Engineer: The target is an SDR family NAD(P)-dependent oxidoreductase from Bacilli, possibly just one domain: TINKVAIVTGSAGGFGKAIALRLAHNGFSVMIHDINKDALTKTLQEFKDKGYDSDAFVGDVSKKSDQEKLVQTTVEKFGRLDVFVNNAGIEAVTPFIDIEEDELKKCFDINVFGTVFGTQAAAKQFIKQHSKGKIINACSIA

The starting design is an 84-residue minibinder: SSVEVVDLEELLDSPPDDFDDDDDLSEEELAAIIPIYNVLISGGTISITYILFNYKTGKIKIKQASGKRSDYDAVDVIIKLLLN

Co-folded model of the target and the binder:
């Protein structure tokens, strides 16, 4: 049985970390990801202390090149990609009718374009390795 | 075309995984699929839009399901989708 490999974006804490921990517990090799290096380093240490096959990548999901490097680095470390979880995102805190242009652009860059870039990078890798991978796009609205 | 609404348990147990209803497709075209799960967690609801994308033909199948968060833990649902 081939060991399965997963990426979870925004997984230094919260929902993403919970998903990543559960995947690792179920035998996946897991690449965790976040833009916050300090938080990610702490979470990676927790994974290593639990004996999970894991590594971390610091990157900005709104940057297409970072998403490409994330997938490439994962394949270099673990040999394949089977699961990509687009979880990184931000919630707009300003009511819709009052939101300013810069906050709106930031939300779209991360939540919309970030999800597209992650999906594209993962799909390209699934096609390259001739495998049926899975993509999750997770969105939590308070 | 319309989005088929299904029971969440049905989707979790048996997501569609092919385009067998198209007799003109080669074996390579039939295998060229990527399952995508859009999972929306809002209020007391977990909603899934399942998109089966064929990257050689451009065809898609879409199914929608929802459940109460009191009945379905969001992390458990995602893990079940990924382990299936």
């Amino acid at each position: 049985t081939i060991n399965k490999v997963a990426i979870v974006t925004g997984s230094a804490g919260g929902f993403g970390k919970a998903i990543a921990l559960r995947l690792a517990h179920n035998g996946f090799s897991v690449m965790i990801h976040d833009i916050n290096k300090d938080a990610l380093t702490k979470t990676l240490q927790e994974f290593k202390d639990k004996g999970y096959d894991s590594d971390a990548f610091v990157g900005d999901v709104s940057k297409k090149s970072d998403q490409e490097k994330l997938v490439q680095t994962t394949v270099e470390k673990f040999g394949r990609l089977d699961v990509f979880v687009n979880n990184a995102g931000i919630e707009a805190v300003t009511p819709f009718i009052d939101i300013e242009e810069d906050e709106l652009k930031k939300c779209f860059d991360i939540n919309v374009f970030g999800t597209v870039f992650g999906t594209q990078a993962a799909a390209k890798q699934f096609i390259k390795q001739h495998s049926k991978g899975k993509i999750i796009n997770a969105c939590s609205i308070a | 075309s319309s989005v088929e609404v299904v029971d969440l348990e049905e989707l979790l147990d048996s997501p569609p995984d092919d385009f067998d209803d198209d007799d003109d497709l080669s074996e390579e075209e039939l295998a060229a699929i990527i399952p995508i799960y859009n999972v929306l967690i809002s209020g007391g609801t977990i909603s899934i839009t399942y998109i089966l994308f064929n990257y050689k033909t451009g065809k898609i199948k879409i199914k929608q399901a929802s459940g109460k968060r009191s009945d379905y833990d969001a992390v458990d649902v995602i893990i079940k989708l990924l382990l299936n």

Where do they meet?

Analyst: The binder's first strand pairs with the target strand spanning Ile135 to Ile141. Its third helix covers a largely hydrophobic patch including target Phe15, Ile19, Leu23, Val83 and Ile136. All structures and outcomes here are computational predictions, presumably reasonable but not measured.

Engineer: The first step is A31M+L82Q. What happens?

Analyst: Binder Ala31 has no lasting contact, while Leu82 nestles among target Leu23, Val83, Lys134 and Ile136. The pair scores below the start, which remains the baseline, the best design so far. Met31 reaches target Lys132, and Gln82 keeps most of leucine's neighbours. A polar amide probably suits that greasy patch poorly, though neither substitution is isolated.

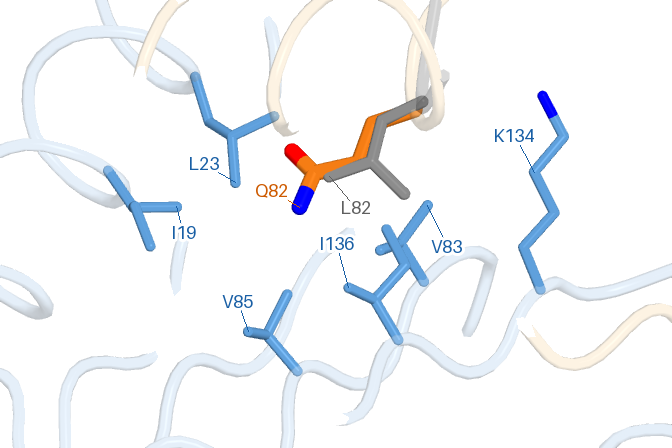
L82Q near target Leu23, Val83 and Ile136, with the old side chain gray, the new one orange and target residues blue. The close-ups each come from a single predicted structure, whose polar contacts are dashed; the text goes by what most predictions agree on, which may be fewer bonds.

Engineer: And N38K+L40I?

Analyst: Binder Asn38 hydrogen-bonds to target Asn137, and Leu40 rests against target Cys139 and Ile141. This step is expected to hurt. Lys38 only grazes Asn137 and Ile40 loses Cys139, so either could be responsible.

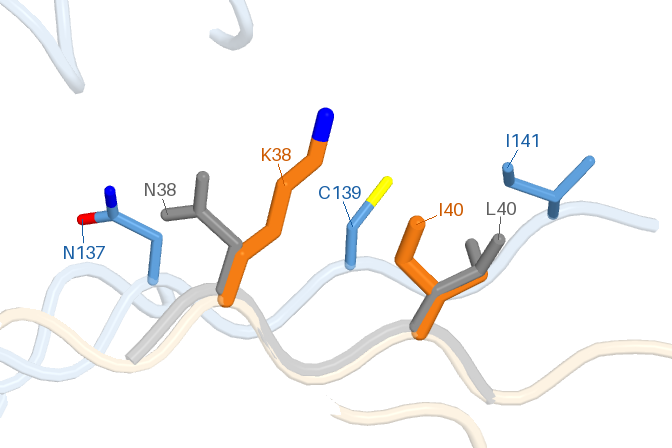
N38K+L40I beside target Asn137, Cys139 and Ile141.

Engineer: What about A31V+L81A?

Analyst: Binder Ala31 has no steady partner; Leu81 touches target Ile136, and its backbone hydrogen-bonds to target Lys134. The prediction is about level. Val31 meets target His130 and Ser131, while Ala81 keeps only the backbone bond. The lost packing may be minor, or offset by the gain.

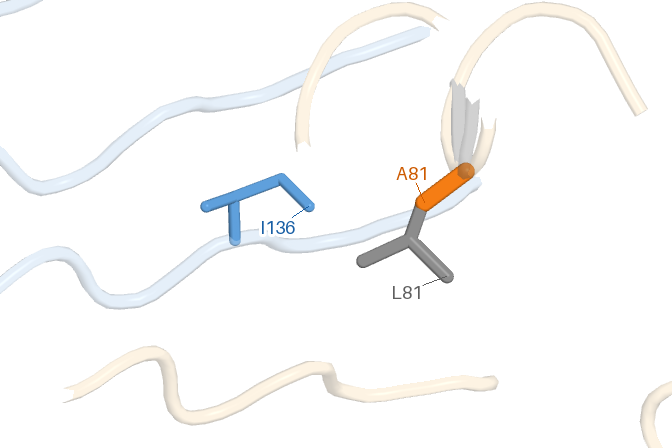
L81A next to target Ile136.

Engineer: How does N38S+I41F fare?

Analyst: Binder Asn38 bonds to target Asn137, and Ile41 lies against target Phe15 and Ser140. The variant comes out behind in the prediction. Ser38 preserves the bond, whereas Phe41 keeps its backbone pairing but loses both packing contacts, suggesting that the ring fits poorly.

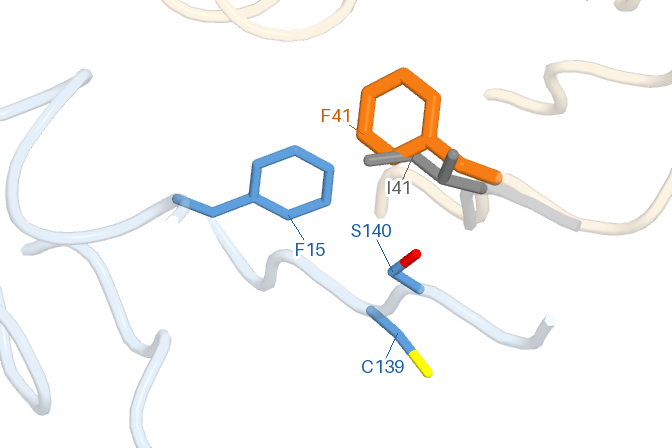
I41F with target Phe15, Cys139 and Ser140.

Engineer: What does I33V+V39D do?

Analyst: Binder Ile33 touches target Lys132, and Val39 pairs through its backbone with target Asn137 and Cys139. This is expected to be a far weaker binder. No reliable pose emerges, so there are no new contacts to read. Aspartate is charged and a poor strand former, and may disrupt the pairing.

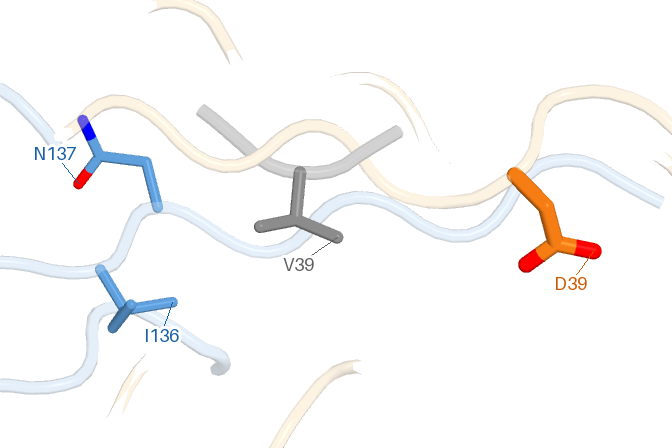
V39D laid onto the earlier design's pose, near target Ile136 and Asn137.

Engineer: And P35S?

Analyst: Binder Pro35 makes a backbone hydrogen bond with target Ile135. Serine comes out ahead in the prediction and joins the baseline. It keeps that bond, and both it and binder Ile33 now pair with target Gly133. Binder Ile34 also reaches target Phe126, and binder Tyr55 bonds to the backbone of target Ser131. Proline lacks a backbone NH, so restoring one probably lets the sheet extend.

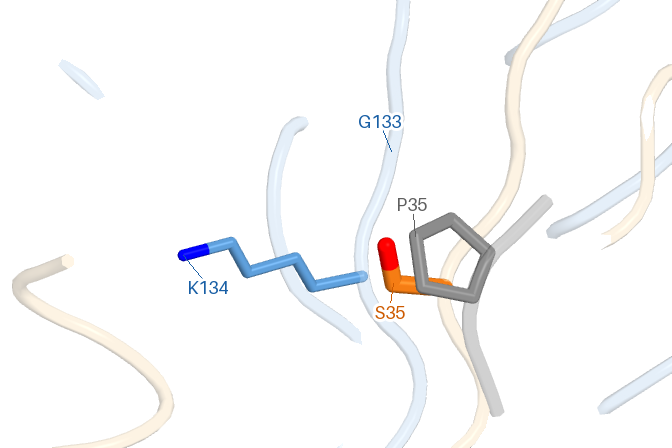
P35S beside target Gly133 and Lys134.

Engineer: What about L40W?

Analyst: Binder Leu40 sits against target Cys139 and Ile141. Tryptophan scores about the same, so leucine stays. The larger ring finds no additional partner, and binder Ile41 loses touch with target Phe15.

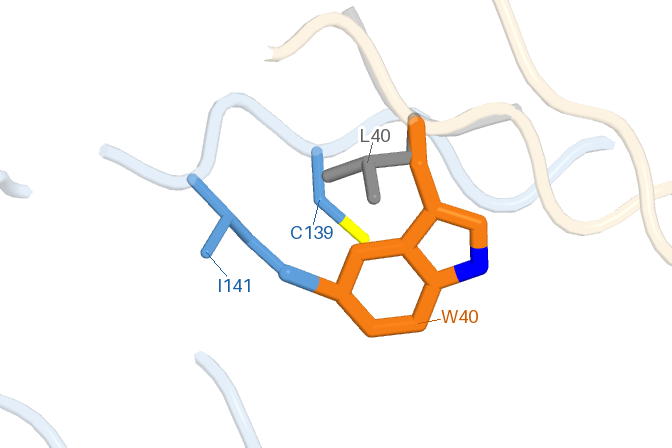
L40W with target Cys139 and Ile141.

Engineer: How does E28S+L82Y compare?

Analyst: Binder Glu28 brushes target His130, while Leu82 occupies the patch around target Leu23, Val83 and Ile136. The pair scores far below the baseline. Ser28 has no stable contact. Tyr82 gains target Phe28, but binder Val75 loses target Ile19 and binder Leu83 loses that same Phe28. The bulky ring may be shifting the helix.

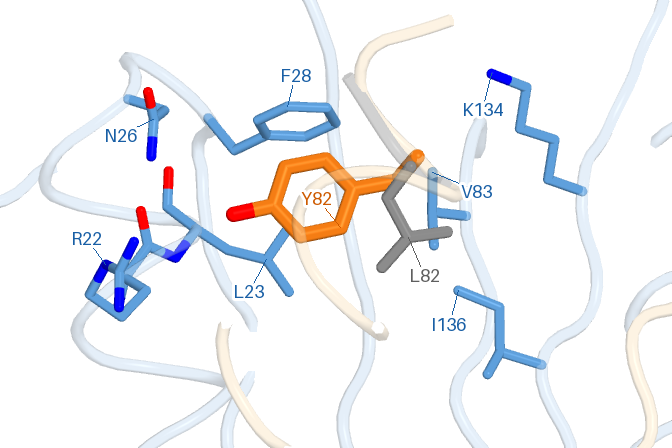
L82Y among target Leu23, Phe28, Val83 and Ile136.

Engineer: And D17S+G43A, in the binder's loops?

Analyst: Asp17 has a backbone hydrogen bond with target Lys132, and Gly43 skims target Ile141. The prediction hardly moves, and neither substitution is kept. Ser17 loses the bond and Ala43 remains marginal, so these contacts appear to matter little.

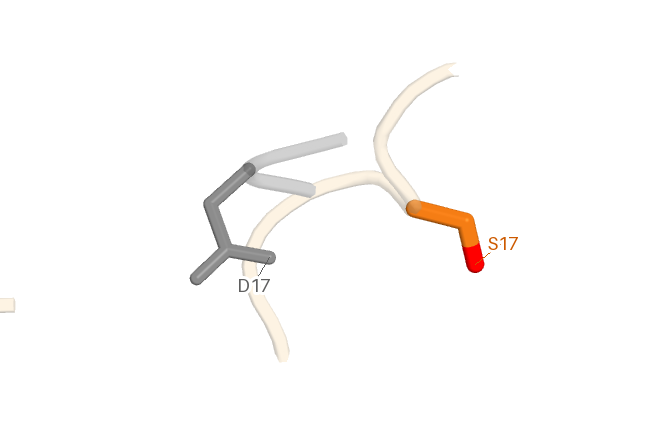
D17S, with the old binder laid onto the new pose and no target residue near enough to draw.

Engineer: What does N38S do alone?

Analyst: Binder Asn38 hydrogen-bonds to target Asn137. The step scores level with the baseline and is not carried forward. Serine's hydroxyl can serve the same partner. That points to I41F as the likelier cause of the earlier loss, although the baseline has since changed.

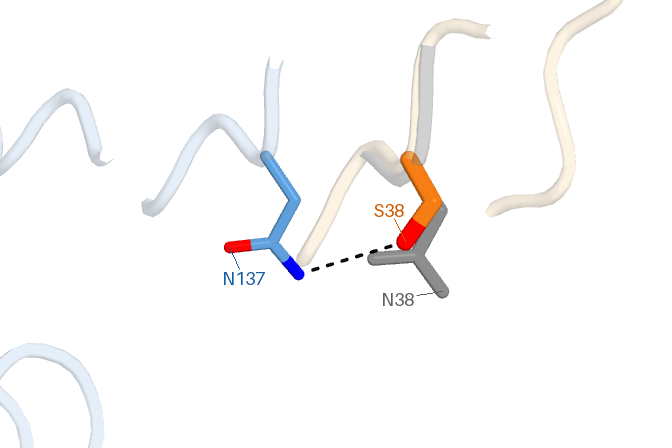
N38S opposite target Asn137.

Engineer: What about D76R?

Analyst: Binder Asp76 forms a salt bridge with target Arg22. Reversing the charge is expected to make little difference, and aspartate stays. Two positive charges now sit close together, so the contacts don't explain the tolerance. Perhaps water screens them.

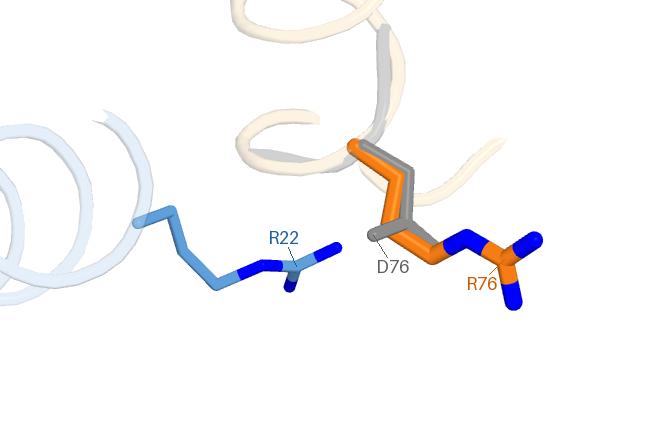
D76R near target Arg22.

Engineer: And I36F?

Analyst: Binder Ile36 leans on target Ile135. The prediction is roughly a tie, leaving the baseline unchanged. Phe36 keeps that contact and adds target Thr119, so there seems to be room for a ring but little reward.

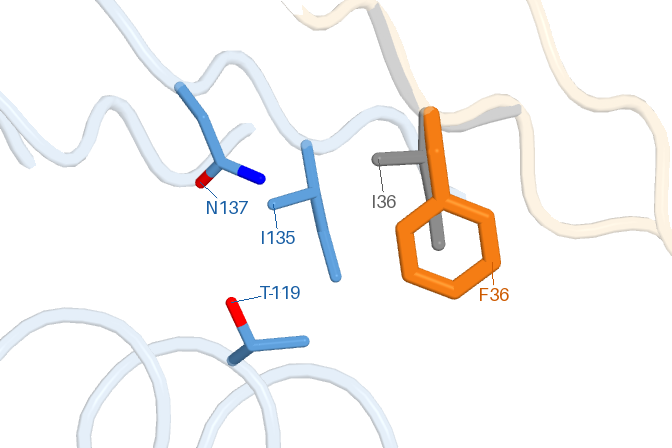
I36F with target Thr119, Ile135 and Asn137.

Engineer: How does Y37R+Y55H fare?

Analyst: Binder Tyr37 pairs with the target strand and covers its Ile136. Binder Tyr55 touches target Ile127 and bonds to target Ser131. Together the substitutions are expected to hurt badly. Arg37 keeps its pairing and packing but brings positive charge near target Lys134, which loses its bond to binder Leu81. His55 drops the Ser131 bond. Repulsion and lost bonds could both contribute.

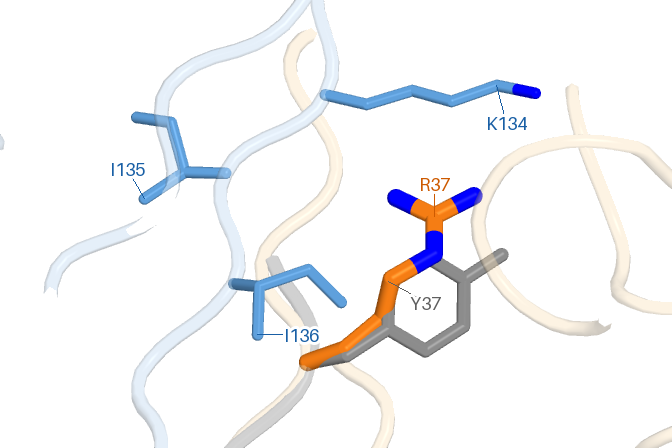
Y37R beside target Lys134, Ile135 and Ile136.

Engineer: What happens with I33V+L82Y?

Analyst: Binder Ile33 touches target Lys132 and pairs with target Gly133; Leu82 sits in the target's hydrophobic patch. This step scores below the baseline. Val33 keeps only the pairing. Tyr82 reaches target Phe28 and bonds to the backbone of target Arg22 and Leu23, but leaves Ile136. Other binder residues lose contacts with target Phe15, Ile19 and Leu23. Both tyrosine variants thus shed neighbouring contacts, which suggests crowding, though neither isolates it.

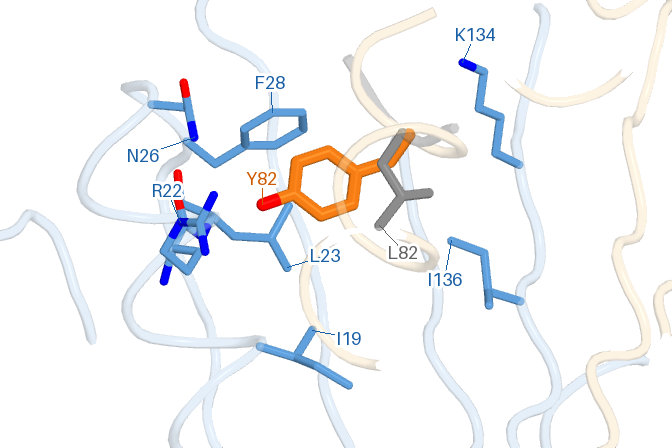
L82Y near target Arg22, Leu23, Phe28 and Ile136.

Engineer: And L30K+L82I?

Analyst: Binder Leu30 only grazes target Lys132, and Leu82 contacts target Leu23, Val83, Lys134 and Ile136. The variant is expected to be a stronger binder, and both substitutions enter the baseline. Lys30 has no regular partner. Ile82 trades packing against Lys134 for target Phe28 while keeping its backbone bond to Lys134, and binder Leu83 loses target Asn26. A compact, nonpolar side chain with different branching may fit better, but Lys30 could also contribute.

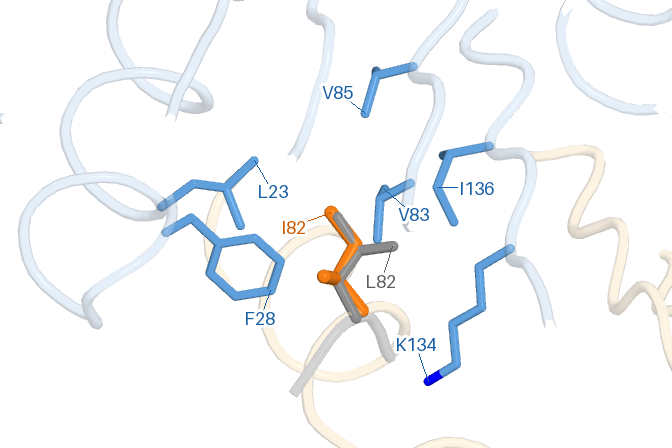
L82I among target Leu23, Phe28, Val83 and Ile136.

Engineer: What about Y37W?

Analyst: Binder Tyr37 covers target Ile136 and pairs with target Ile135 and Asn137. Tryptophan comes out behind in the prediction. It keeps all those contacts, so they offer no explanation. Binder Asn84 loses its hydrogen bond to target Lys134, possibly because the larger ring disturbs that corner, though other contacts appear elsewhere.

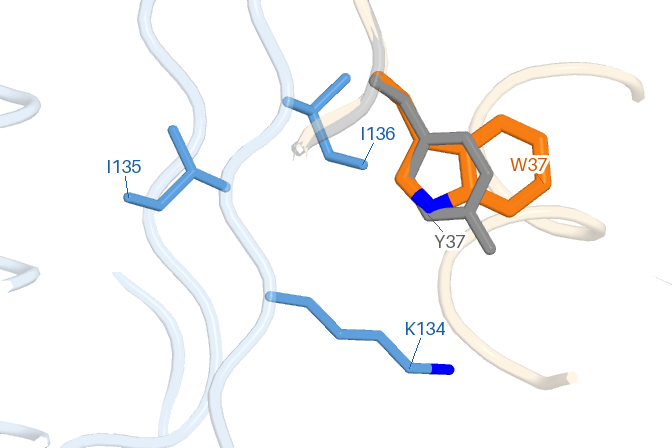
Y37W with target Lys134, Ile135 and Ile136.

Engineer: Which design is best overall?

Analyst: The one carrying L30K+P35S+L82I, which scores far above the start and has a confidently predicted interface: SSVEVVDLEELLDSPPDDFDDDDDLSEEEKAAIISIYNVLISGGTISITYILFNYKTGKIKIKQASGKRSDYDAVDVIIKLILN

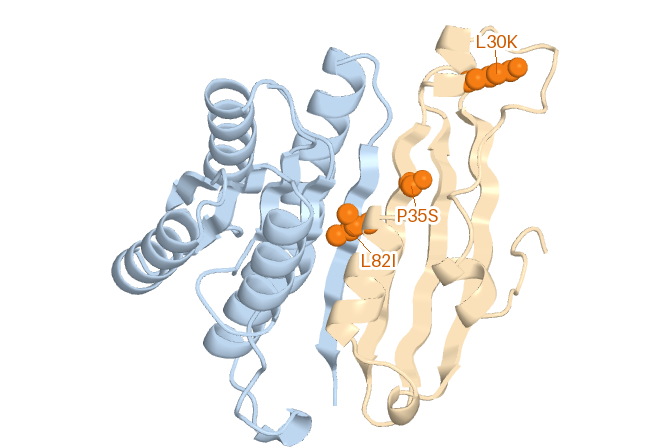
The final complex, with the target pale blue, the binder pale orange and the L30K, P35S and L82I side chains as orange spheres.

Engineer: So what does this target want from a binder?

Analyst: The predictions favor continuous backbone pairing along binder positions 33 to 41, with serine over proline at 35. They support keeping Tyr37, Val39 and Ile41, a small hydrogen-bonding side chain at 38, and Tyr55 in the loop. Binder positions 36 and 40 accept larger hydrophobes without benefit.

On the binder's helix, Val75, Ile78 and Ile79 cover the target helix, while position 82 does best with a medium-sized aliphatic side chain such as isoleucine. Charge at 76 seems unimportant. The predictions disfavor tryptophan at 37 and, on the less certain evidence of paired substitutions, arginine at 37, aspartate at 39, phenylalanine at 41, and glutamine or tyrosine at 82.